# Reading a Nanobody Interface on a CGNR Zinc Finger Protein, One Substitution at a Time

The surface covered here belongs to a bacterial zinc finger CGNR domain-containing protein. It begins at the target's first residues, where L2, M4 and E5 form an exposed edge, and runs through a loop holding P6, L7, F8 and I9. Beside these lie L22, P24 and R25, then a loop from E27 to D34, then one face of a helix with S37, A40, W41 and K44. Most of it is greasy, with charged residues around the patches.

Target sequence: MLAMEPLFIGSHVAADFLNTTLTPRGEAIELIGDGASFVAWLVKAQLLDGEEAARLRRRFGVAALDGTAAEARKLRRWAGDWLGRWRESPRASYEAELRRLNELLGRASSFRELSVTKDGPRLVERMTIGEPGDLLGLVALEIAKLVAQEEPALLKRCAGAECTLWFLDRTKAHRRVFCSASACGNRAKVAAFRERQRG

The binder is a nanobody, a single antibody domain that makes contact mainly through three loops, CDR1, CDR2 and CDR3. Its residues are numbered sequentially along the chain shown, not by an antibody scheme.

Starting binder: QVQLVETGGGLVQPGGSLRLSCAASGFTSSVIAMGWARQVPGKGLEWVSYITSFGSIYYQDSVKGRFTISRDNAKSTVYLQMNSLKPEDTAVYYCATLYYDTSEGRLKESWGQGTQVTVSS

Computed backbone of the complex, before any changes:
């Protein structure tokens, strides 16, 4: 029984976005290589609902969404570079990076929506997607939430040379490691199943 | 222990076709990507084609339009249809999978034993 399941182990959607490319042997595996896969990722990440995704695929078409996926891959590279520096030097000036992110956030309008949940009504923010590039705003918002709301030292990347995984370490000891023992040499290892702390 | 079993290699003339099959078993965790890599004589190991968990398909530029990857989830099998074969396609072809092992909390790869494809007059 072969079940192909998406990878969502970053404990934050921005980290999961960075994990849409993997380099297990130095040659990259691309998980969002076209528009269909990028939209599928947005739906699985709960940034876009399935009905809206279907409407947007019909409205924009394959070529436009493939172009948006290419831009998403560029954003991923840029964000990985920036977040790598940010987690090491959080007090440095990042004026250019903040400006770039704000340009993406400003492309799509947002609105408040009252939704009914099992715990009663909730006021949520939704983005209006009027053109293909507005989809990048959904990801940009998650990157902005990470930088604004999370402690930089808890954003980690596996130290192994062949491992590319990003994660937000929500463990008490702050010692979670994704990389295998063989890839990391003599380093101490946490070989444990990890459950997400947020439900 | 993930097991991958390849079949379908062999000797074929230039312009011919072969279909490789890879049957997968033993998965206890999510498969992120599955496909085919090849070891070309005198060169390193390179991805030829793969399918990802989000549905994207990759083809190396040298095989685009000639090779087609597909899967049959009911049989836990991935196929590589190789058409218009050229002598430079001669290689050992390996089925490979990338998966996240939840019991160990890390990415892992599994590889088959390899099957020889030889394209020669």
């Amino acid at each position: 029984m072969l079940a192909m399941e998406p990878l969502f182990i970053g404990s934050h959607v921005a980290a999961d976005f960075l994990n849409t490319t993997l380099t297990p042997r130095g040659e990259a595996i691309e998980l969002i290589g076209d528009g269909a896969s990028f939209v599928a990722w947005l739906v699985k990440a709960q940034l876009l609902d399935g009905e809206e995704a279907a409407r947007l695929r019909r409205r924009f078409g394959v070529a436009a969404l493939d172009g948006t996926a290419a831009e998403a891959r560029k954003l991923r590279r840029w964000a990985g570079d920036w977040l790598g520096r940010w987690r090491e030097s959080p007090r440095a000036s990042y004026e250019a990076e903040l400006r770039r992110l704000n340009e993406l956030l400003g492309r799509a309008s947002s609105f408040r929506e009252l939704s009914v949940t099992k715990d009663g009504p909730r006021l949520v923010e939704r983005m209006t997607i009027g053109e293909p590039g507005d989809l990048l705003g959904l990801v940009a918002l998650e990157i902005a939430k990470l930088v604004a709301q999370e402690e930089p030292a808890l954003l980690k990347r596996c130290a192994g040379a062949e491992c590319t995984l990003w994660f937000l370490d929500r463990t008490k000891a702050h010692r979670r490691v994704f990389c295998s023992a063989s890839a990391c040499g003599n380093r101490a290892k946490v070989a444990a199943f990890r459950e997400r702390q947020r439900g | 222990q993930v097991q991958l079993v390849e079949t379908g290699g062999g000797l074929v003339q230039p312009g011919g076709s072969l279909r490789l099959s890879c049957a997968a078993s033993g998965f206890t965790s999510s498969v992120i990507a599955m496909g085919w890599a090849r070891q070309v004589p005198g060169k390193g190991l390179e991805w030829v084609s793969y399918i990802t968990s989000f549905g994207s398909i990759y083809y190396q530029d040298s095989v685009k339009g000639r090779f087609t990857i597909s899967r049959d989830n009911a049989k836990s099998t991935v196929y590589l249809q190789m058409n218009s074969l050229k002598p430079e396609d001669t290689a050992v072809y390996y089925c490979a999978t990338l998966y996240y092992d939840t019991s160990e909390g890390r990415l892992k790869e599994s590889w088959g034993q390899g099957t020889q494809v030889t394209v020669s007059s």

Every structure and every outcome below was computed by a structure prediction model; none has been tested at the bench. Each trial alters the template, meaning the best design so far, and a variant replaces the template only if it is predicted to bind better.

## Y50K + L98I

Should I expect Y50K + L98I to boost binding? No, expect a steep decline, according to the model; the template stays as it was.

In the template, Y50 in CDR2 rests against the target's I29, and its side chain hydrogen-bonds to the backbone of E30. L98 in CDR3 sits against L22, P24 and I29. After the change, K50 has only slight contact with I29, I98 no longer reaches L22, and the binder's W47 loses I29 as the pose shifts. A likely reason is that charged lysine is a poor partner for greasy I29, though the pair leaves each share of the loss unknown.

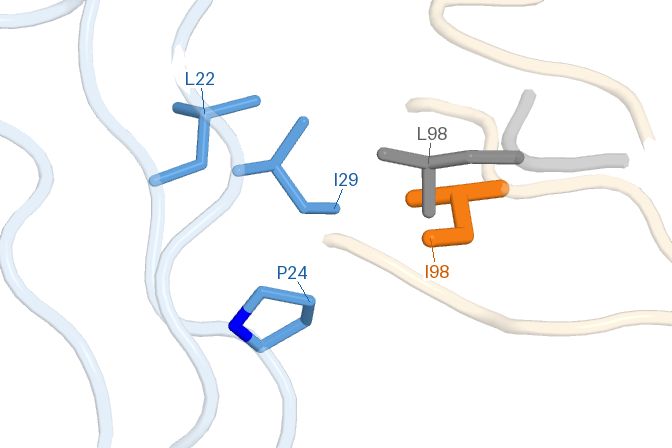
L98I in close-up, with the old side chain gray, the new one orange, and target residues L22, P24 and I29 blue. Dashes in these pictures mark polar contacts in a single prediction; only those that persist from model to model count as bonds in the text.

## F54W

Does the F54W variant represent an improvement in binding to the target? No, a large regression is predicted, and the template is kept.

F54, in CDR2, has the widest reach of any binder side chain here: it touches P6, F8, L31, S37, A40, W41 and K44 on the target. With tryptophan, the model cannot settle on a reliable placement, so there are no new contacts to read. Both residues are aromatic and greasy, so size is the plainer suspect: the bulkier ring may not fit where phenylalanine does.

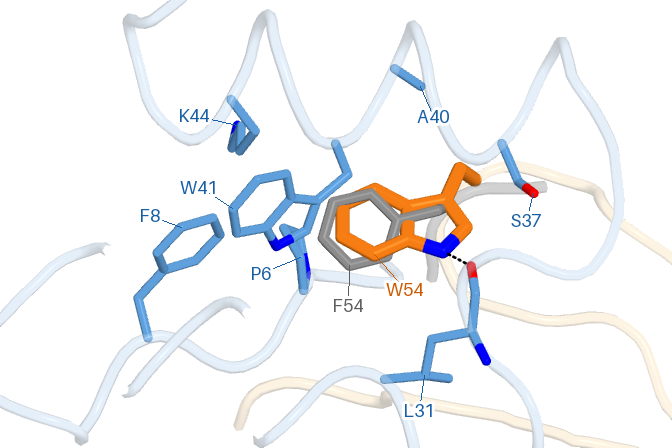
F54W in close-up, with target residues P6, F8, L31, S37, A40, W41 and K44.

## F27I + L107F

Would F27I + L107F disrupt binding to the target? Yes, binding is expected to be badly disrupted, and neither substitution is kept.

F27 in CDR1 lies against the target's L2; I27 hardly meets it. In CDR3, L107 covers L22 and L165, and F107 adds L7 and P24. Yet the pose moves: V31 loses its backbone-to-backbone hydrogen bond with E5, and I32 loses L22 and L31. The extra contacts of the larger ring apparently do not repay those losses, but the trial cannot say which substitution causes them.

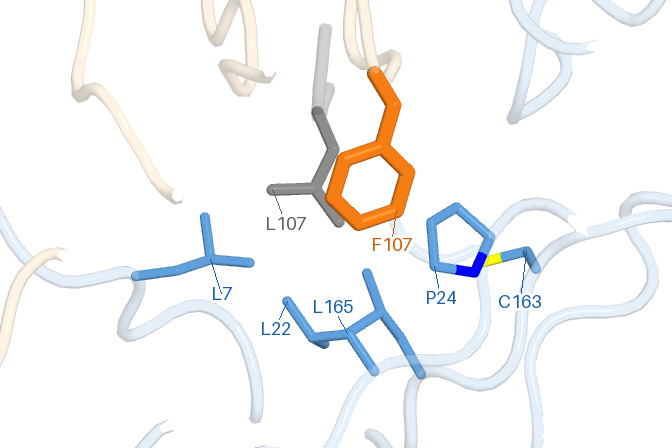
L107F in close-up, with target residues L7, L22, P24, C163 and L165.

## Y50T + S53T

Should I expect Y50T + S53T to boost binding? No, expect a clear decline in the modelled binding; the template is unchanged.

T50 makes no lasting contact with the target, so the touch on I29 and the hydrogen bond to E30's backbone both go. Nearby in CDR2, S53 touches M4 and E5, while T53 meets P6 instead. W47 also loses E27 and I29, although S30 gains a hydrogen bond to P6's backbone. Threonine is much smaller than tyrosine and has no ring, which probably explains the empty space at position 50; the effect of S53T stays unresolved.

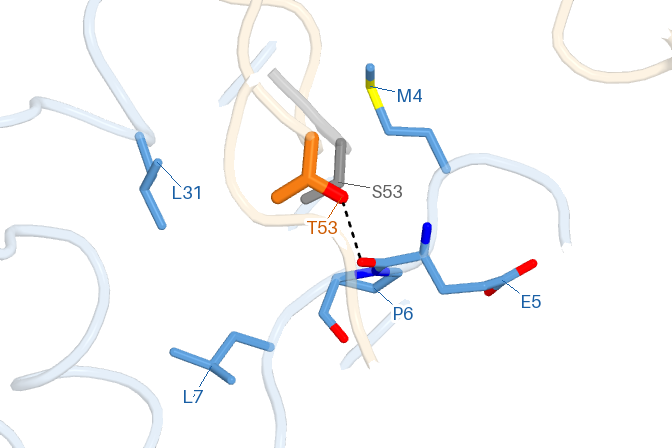
S53T in close-up, with target residues M4, E5, P6, L7 and L31.

## T52V + L107M

Does the T52V + L107M variant represent an improvement in binding to the target? No, the prediction is a large regression, and the template stands.

V52, in CDR2, still touches L31, just as T52 did. M107 keeps L165 but gives up L22. The wider change is at F54, which loses F8, L31 and S37, while S56 gains hydrogen bonds to D34 and S37. Weakened greasy contact is a reasonable explanation, but the two substitutions arrive together and cannot be separated.

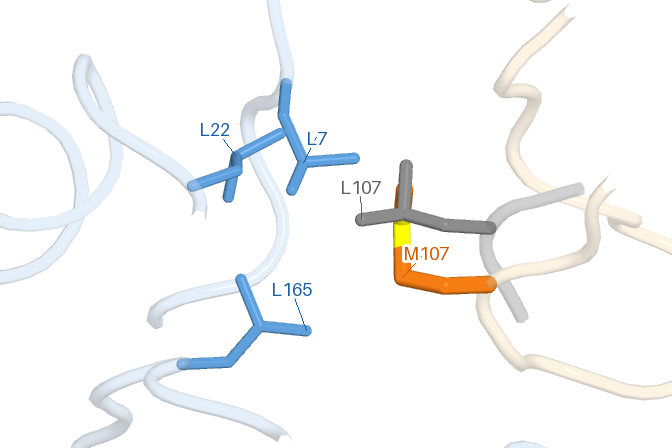
L107M in close-up, with target residues L7, L22 and L165.

## S103D + E109D

Would S103D + E109D disrupt binding to the target? No, predicted binding looks undisturbed, but with no gain to show, the template is not replaced.

Position 103, in CDR3, has no steady contact with the target before or after. At 109, also in CDR3, E109 forms a salt bridge with R25, and D109 forms it too. Aspartate is shorter than glutamate but carries the same negative charge, which fits the level result.

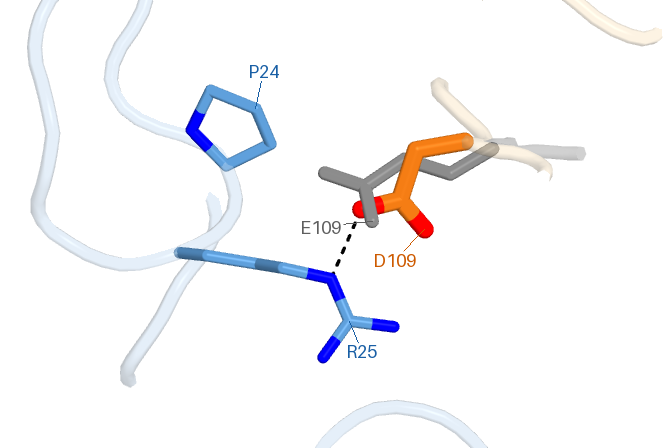
E109D in close-up, with target residues P24 and R25.

## S30K + Y50F

Should I expect S30K + Y50F to boost binding? No, expect a heavy loss in the model's view; the template carries on.

S30 in CDR1 touches E5, and Y50 has its familiar place by I29 and E30. The variant gets no dependable pose, so its contacts cannot be compared. Phenylalanine keeps tyrosine's ring but lacks the hydroxyl, so it cannot make the side-chain hydrogen bond to E30's backbone, a possible part of the loss. Lysine near acidic E5 might have looked attractive on charge alone, so its role is unclear.

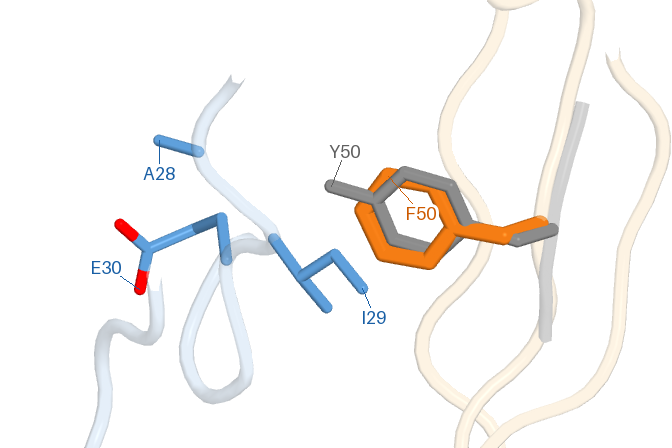
Y50F in close-up, laid onto the earlier design's pose, with target residues A28, I29 and E30.

## I32F

Does the I32F variant represent an improvement in binding to the target? No, a plain regression is predicted, and I32 remains in the template.

I32, in CDR1, touches L7, L22 and L31, and F32 touches the same three. What differs is the pose, which shifts, and S30, which loses E5. The contacts at position 32 therefore do not explain the result; the larger side chain may be nudging the binder out of place.

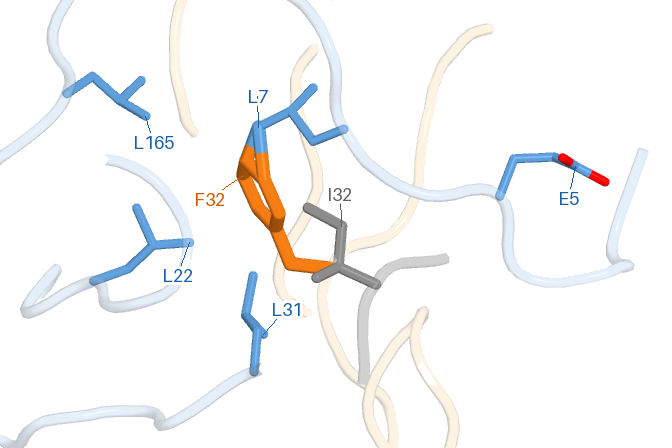
I32F in close-up, with target residues E5, L7, L22, L31 and L165.

## Y50H + F54S

Would Y50H + F54S disrupt binding to the target? Yes, severe disruption is predicted, so the template keeps both original residues.

These substitutions alter two CDR2 side chains at once: Y50 beside I29 and E30, and F54 across the patch from P6 to K44. No trustworthy pose comes back. Serine is small and polar, so it cannot fill the greasy space phenylalanine occupies, which probably contributes. How much Y50H adds is unknown.

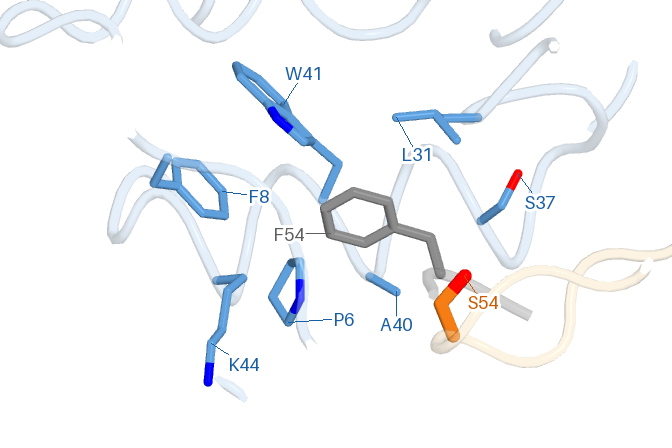
F54S in close-up, laid onto the earlier design's pose, with target residues P6, F8, L31, S37, A40, W41 and K44.

## F54Y + S103D

Should I expect F54Y + S103D to boost binding? No, expect a definite decline by the model's estimate; the template does not change.

Y54 keeps P6, L31, S37 and W41 but loses F8, A40 and K44. D103 only grazes A183. Tyrosine is phenylalanine with an added polar hydroxyl, which may sit less well in this mostly greasy patch. S103D also appeared in the level S103D + E109D trial, so suspicion leans toward F54Y without settling there.

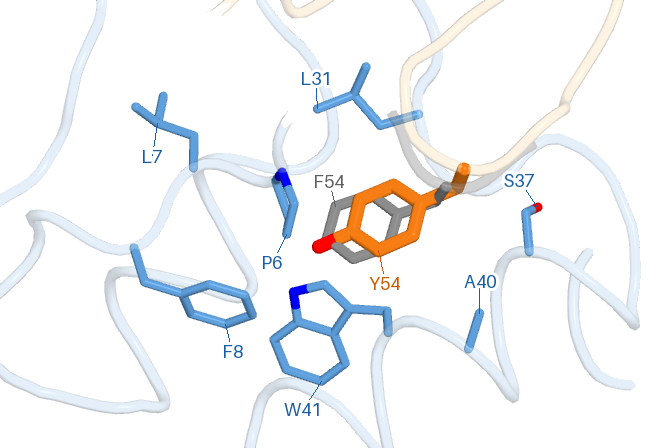
F54Y in close-up, with target residues P6, L7, F8, L31, S37, A40 and W41.

## I51Q + G105E

Does the I51Q + G105E variant represent an improvement in binding to the target? Yes, an improvement is predicted, and both substitutions enter the template.

Position 51, in CDR2, has slight contact with M4 either way. In CDR3, G105 only brushes F178, whereas E105 forms a salt bridge with R176. There are costs: S56 loses its hydrogen bond to L31's backbone, and S76 no longer rests on L2. Pairing opposite charges is the clearest gain, though the trial does not isolate G105E from I51Q.

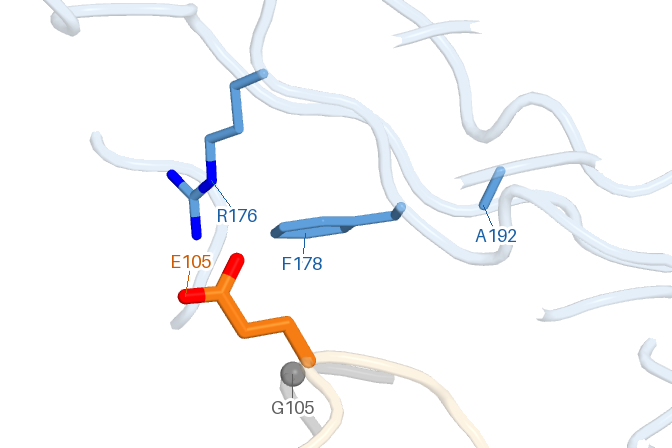
G105E in close-up, with target residues R176, F178 and A192.

## S56R

Would S56R disrupt binding to the target? Yes, the model expects severe disruption, and S56 stays in the template.

S56, in CDR2, lightly touches E30, L31, G33, D34 and S37. Acidic E30 and D34 might seem to invite a positive charge, but R56 yields no pose firm enough to interpret. The contacts offer no explanation, only a caution that nearby opposite charges do not guarantee a good fit.

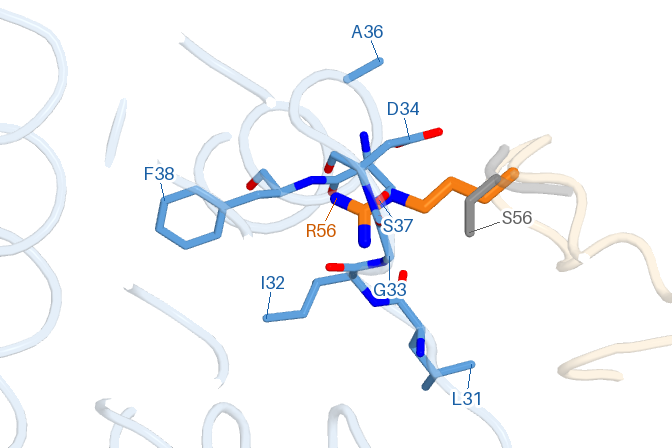
S56R in close-up, laid onto the earlier design's pose, with target residues L31, I32, G33, D34, A36, S37 and F38.

## V31F + L107M

Should I expect V31F + L107M to boost binding? No, expect a large decline, as computed; neither change is adopted.

V31, in CDR1, sits on M4 and shares a backbone-to-backbone hydrogen bond with E5. F31 keeps that bond but trades M4 for L2. M107 again holds L165 without L22, and W47 loses E27 and I29 as the pose shifts. Phenylalanine's extra bulk may disturb this close-set edge, but L107M could be just as responsible.

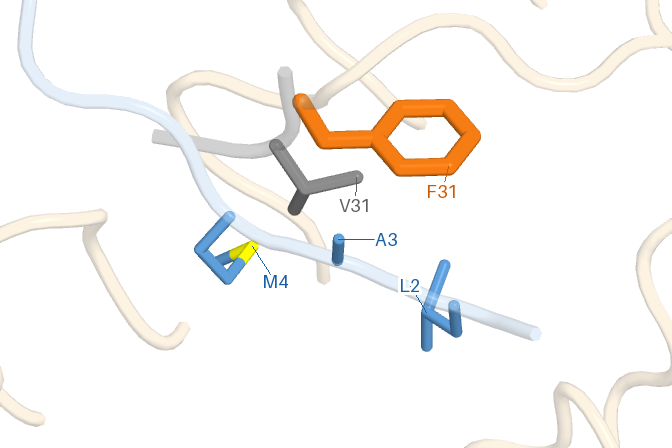
V31F in close-up, with target residues L2, A3 and M4.

## F27I + I32W

Does the F27I + I32W variant represent an improvement in binding to the target? No, a clear regression is predicted, and the template holds.

W32 spreads over P6, I9, L22, L31 and L165, a broader set than I32 had, but gives up L7. I27 scarcely meets L2. Elsewhere, V31 loses its backbone bond with E5, S53 loses E5, and F54 loses A40. The larger side chain gains local contact while its neighbors lose theirs, a plausible reason for the decline, with F27I's share unknown.

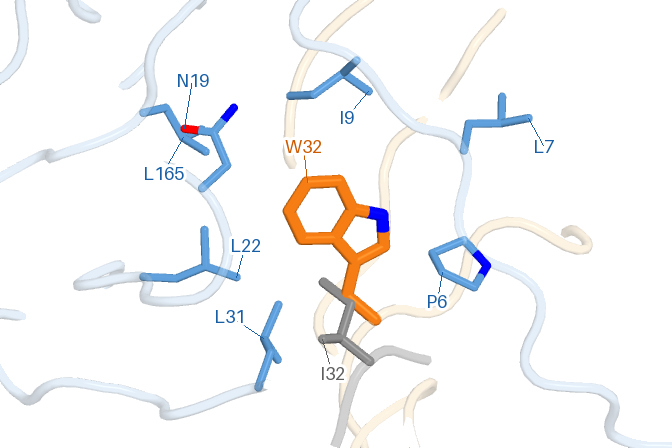
I32W in close-up, with target residues P6, L7, I9, N19, L22, L31 and L165.

## L98F

Would L98F disrupt binding to the target? Yes, binding is predicted to be plainly weaker, and L98 remains.

This substitution stands alone. L98 touches L22, P24 and I29; F98 keeps P24 and I29 but not L22, and neighboring E109 loses P24. Phenylalanine is greasy too, so the likely problem is its size and shape, not its polarity.

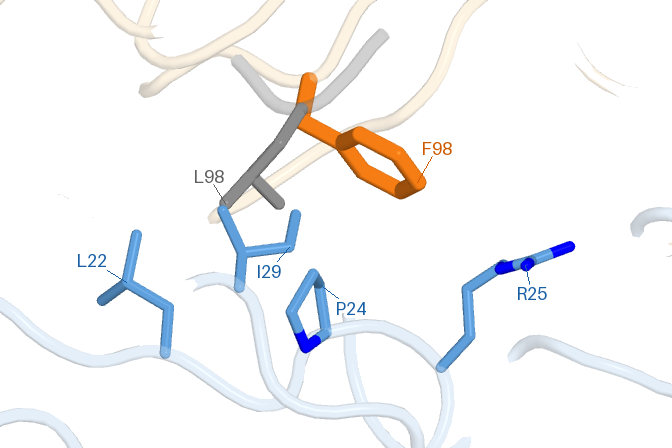
L98F in close-up, with target residues L22, P24, R25 and I29.

## S56Y

Should I expect S56Y to boost binding? Yes, a boost is likely on the model's reckoning, and Y56 joins the template.

Where S56 made only light contact, Y56 lies firmly against E30, G33 and D34. T52 also gains a side-chain hydrogen bond to L31's backbone, and F54 picks up I32 while losing A40. The larger aromatic side chain probably helps by covering more of this loop, and here it is the only substitution made.

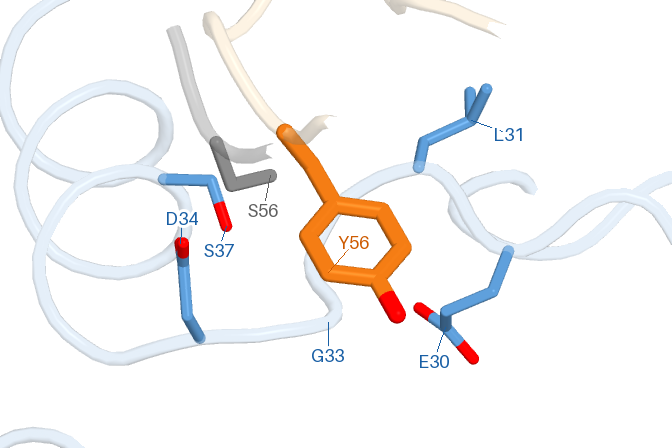
S56Y in close-up, with target residues E30, L31, G33, D34 and S37.

## S30G + E109D

Does the S30G + E109D variant represent an improvement in binding to the target? Yes, an improvement is predicted, and both substitutions are carried forward.

In the current template, S30 touches E5, and E109 touches P24 and R25 without a salt bridge. G30 instead makes a hydrogen bond to E5 through its own backbone, and D109 regains the salt bridge with R25. N73 also settles on L2. The restored charge pairing is a sensible partial reason, but the credit cannot be divided between the two substitutions.

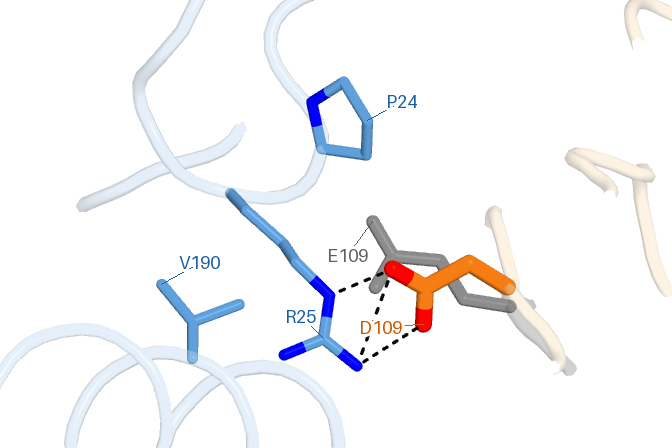
E109D in close-up, with target residues P24, R25 and V190.

## V31K + E104W

Would V31K + E104W disrupt binding to the target? Yes, a severe loss is predicted, and the template is left alone.

V31 touches L2 and M4 and shares backbone hydrogen bonds with A3 and E5. E104, in CDR3, has no steady contact. The variant has no reliable pose. Lysine's charge is ill suited to the greasy space beside L2 and M4, a likely contributor, while the effect of E104W cannot be told.

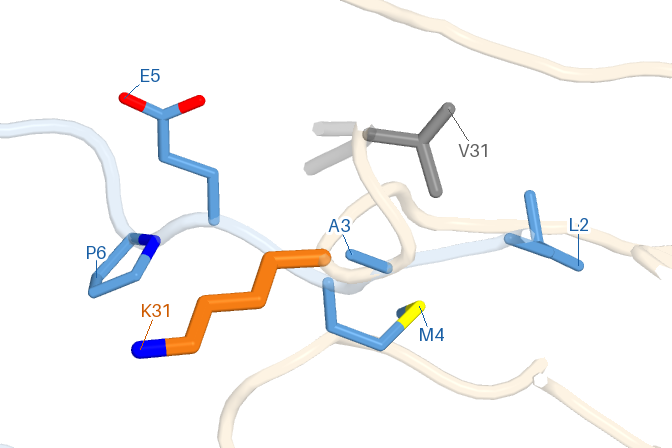
V31K in close-up, laid onto the earlier design's pose, with target residues L2, A3, M4, E5 and P6.

## The design that remains

The overall best is the starting binder with I51Q + G105E + S56Y + S30G + E109D. It is predicted to bind far better than the start, and its modelled interface is a confident one.

Final binder: QVQLVETGGGLVQPGGSLRLSCAASGFTSGVIAMGWARQVPGKGLEWVSYQTSFGYIYYQDSVKGRFTISRDNAKSTVYLQMNSLKPEDTAVYYCATLYYDTSEERLKDSWGQGTQVTVSS

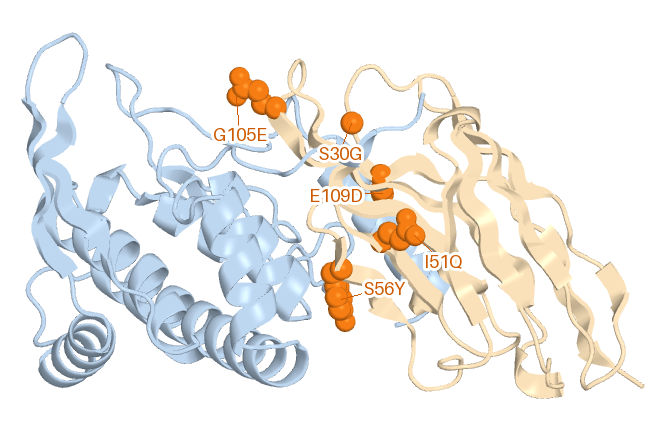
The whole final complex, with the target pale blue, the binder pale orange, and side chains that differ from the start as orange spheres.

## What this target wants from a binder

The predictions favor a greasy core with well-placed polar and charged contacts around it. At position 54, they favor phenylalanine over the patch from P6 to K44: tryptophan alone fares far worse, and serine and tyrosine also fare worse, though in pairs. At position 50, tyrosine offers both a ring for I29 and a hydrogen bond to E30's backbone. Every replacement tried there does worse, always alongside another substitution.

In CDR3, leucine is favored at 98, where phenylalanine alone loses ground. Leucine also looks best at 107, although its replacements were tested only in pairs. In CDR1, isoleucine is favored at 32, while F27 and V31 seem worth keeping with less certainty, since their replacements always had company.

Around the core, tyrosine is favored at 56 and arginine is not. Acidic side chains suit position 109, facing R25, and probably 105, facing R176. Glycine at 30 belongs to a favored pair, so its own value remains open.

The predictions advise against putting lysine on the greasy contacts at 31 or 50, enlarging a core side chain merely to gain contact, or trusting charge attraction without a settled pose.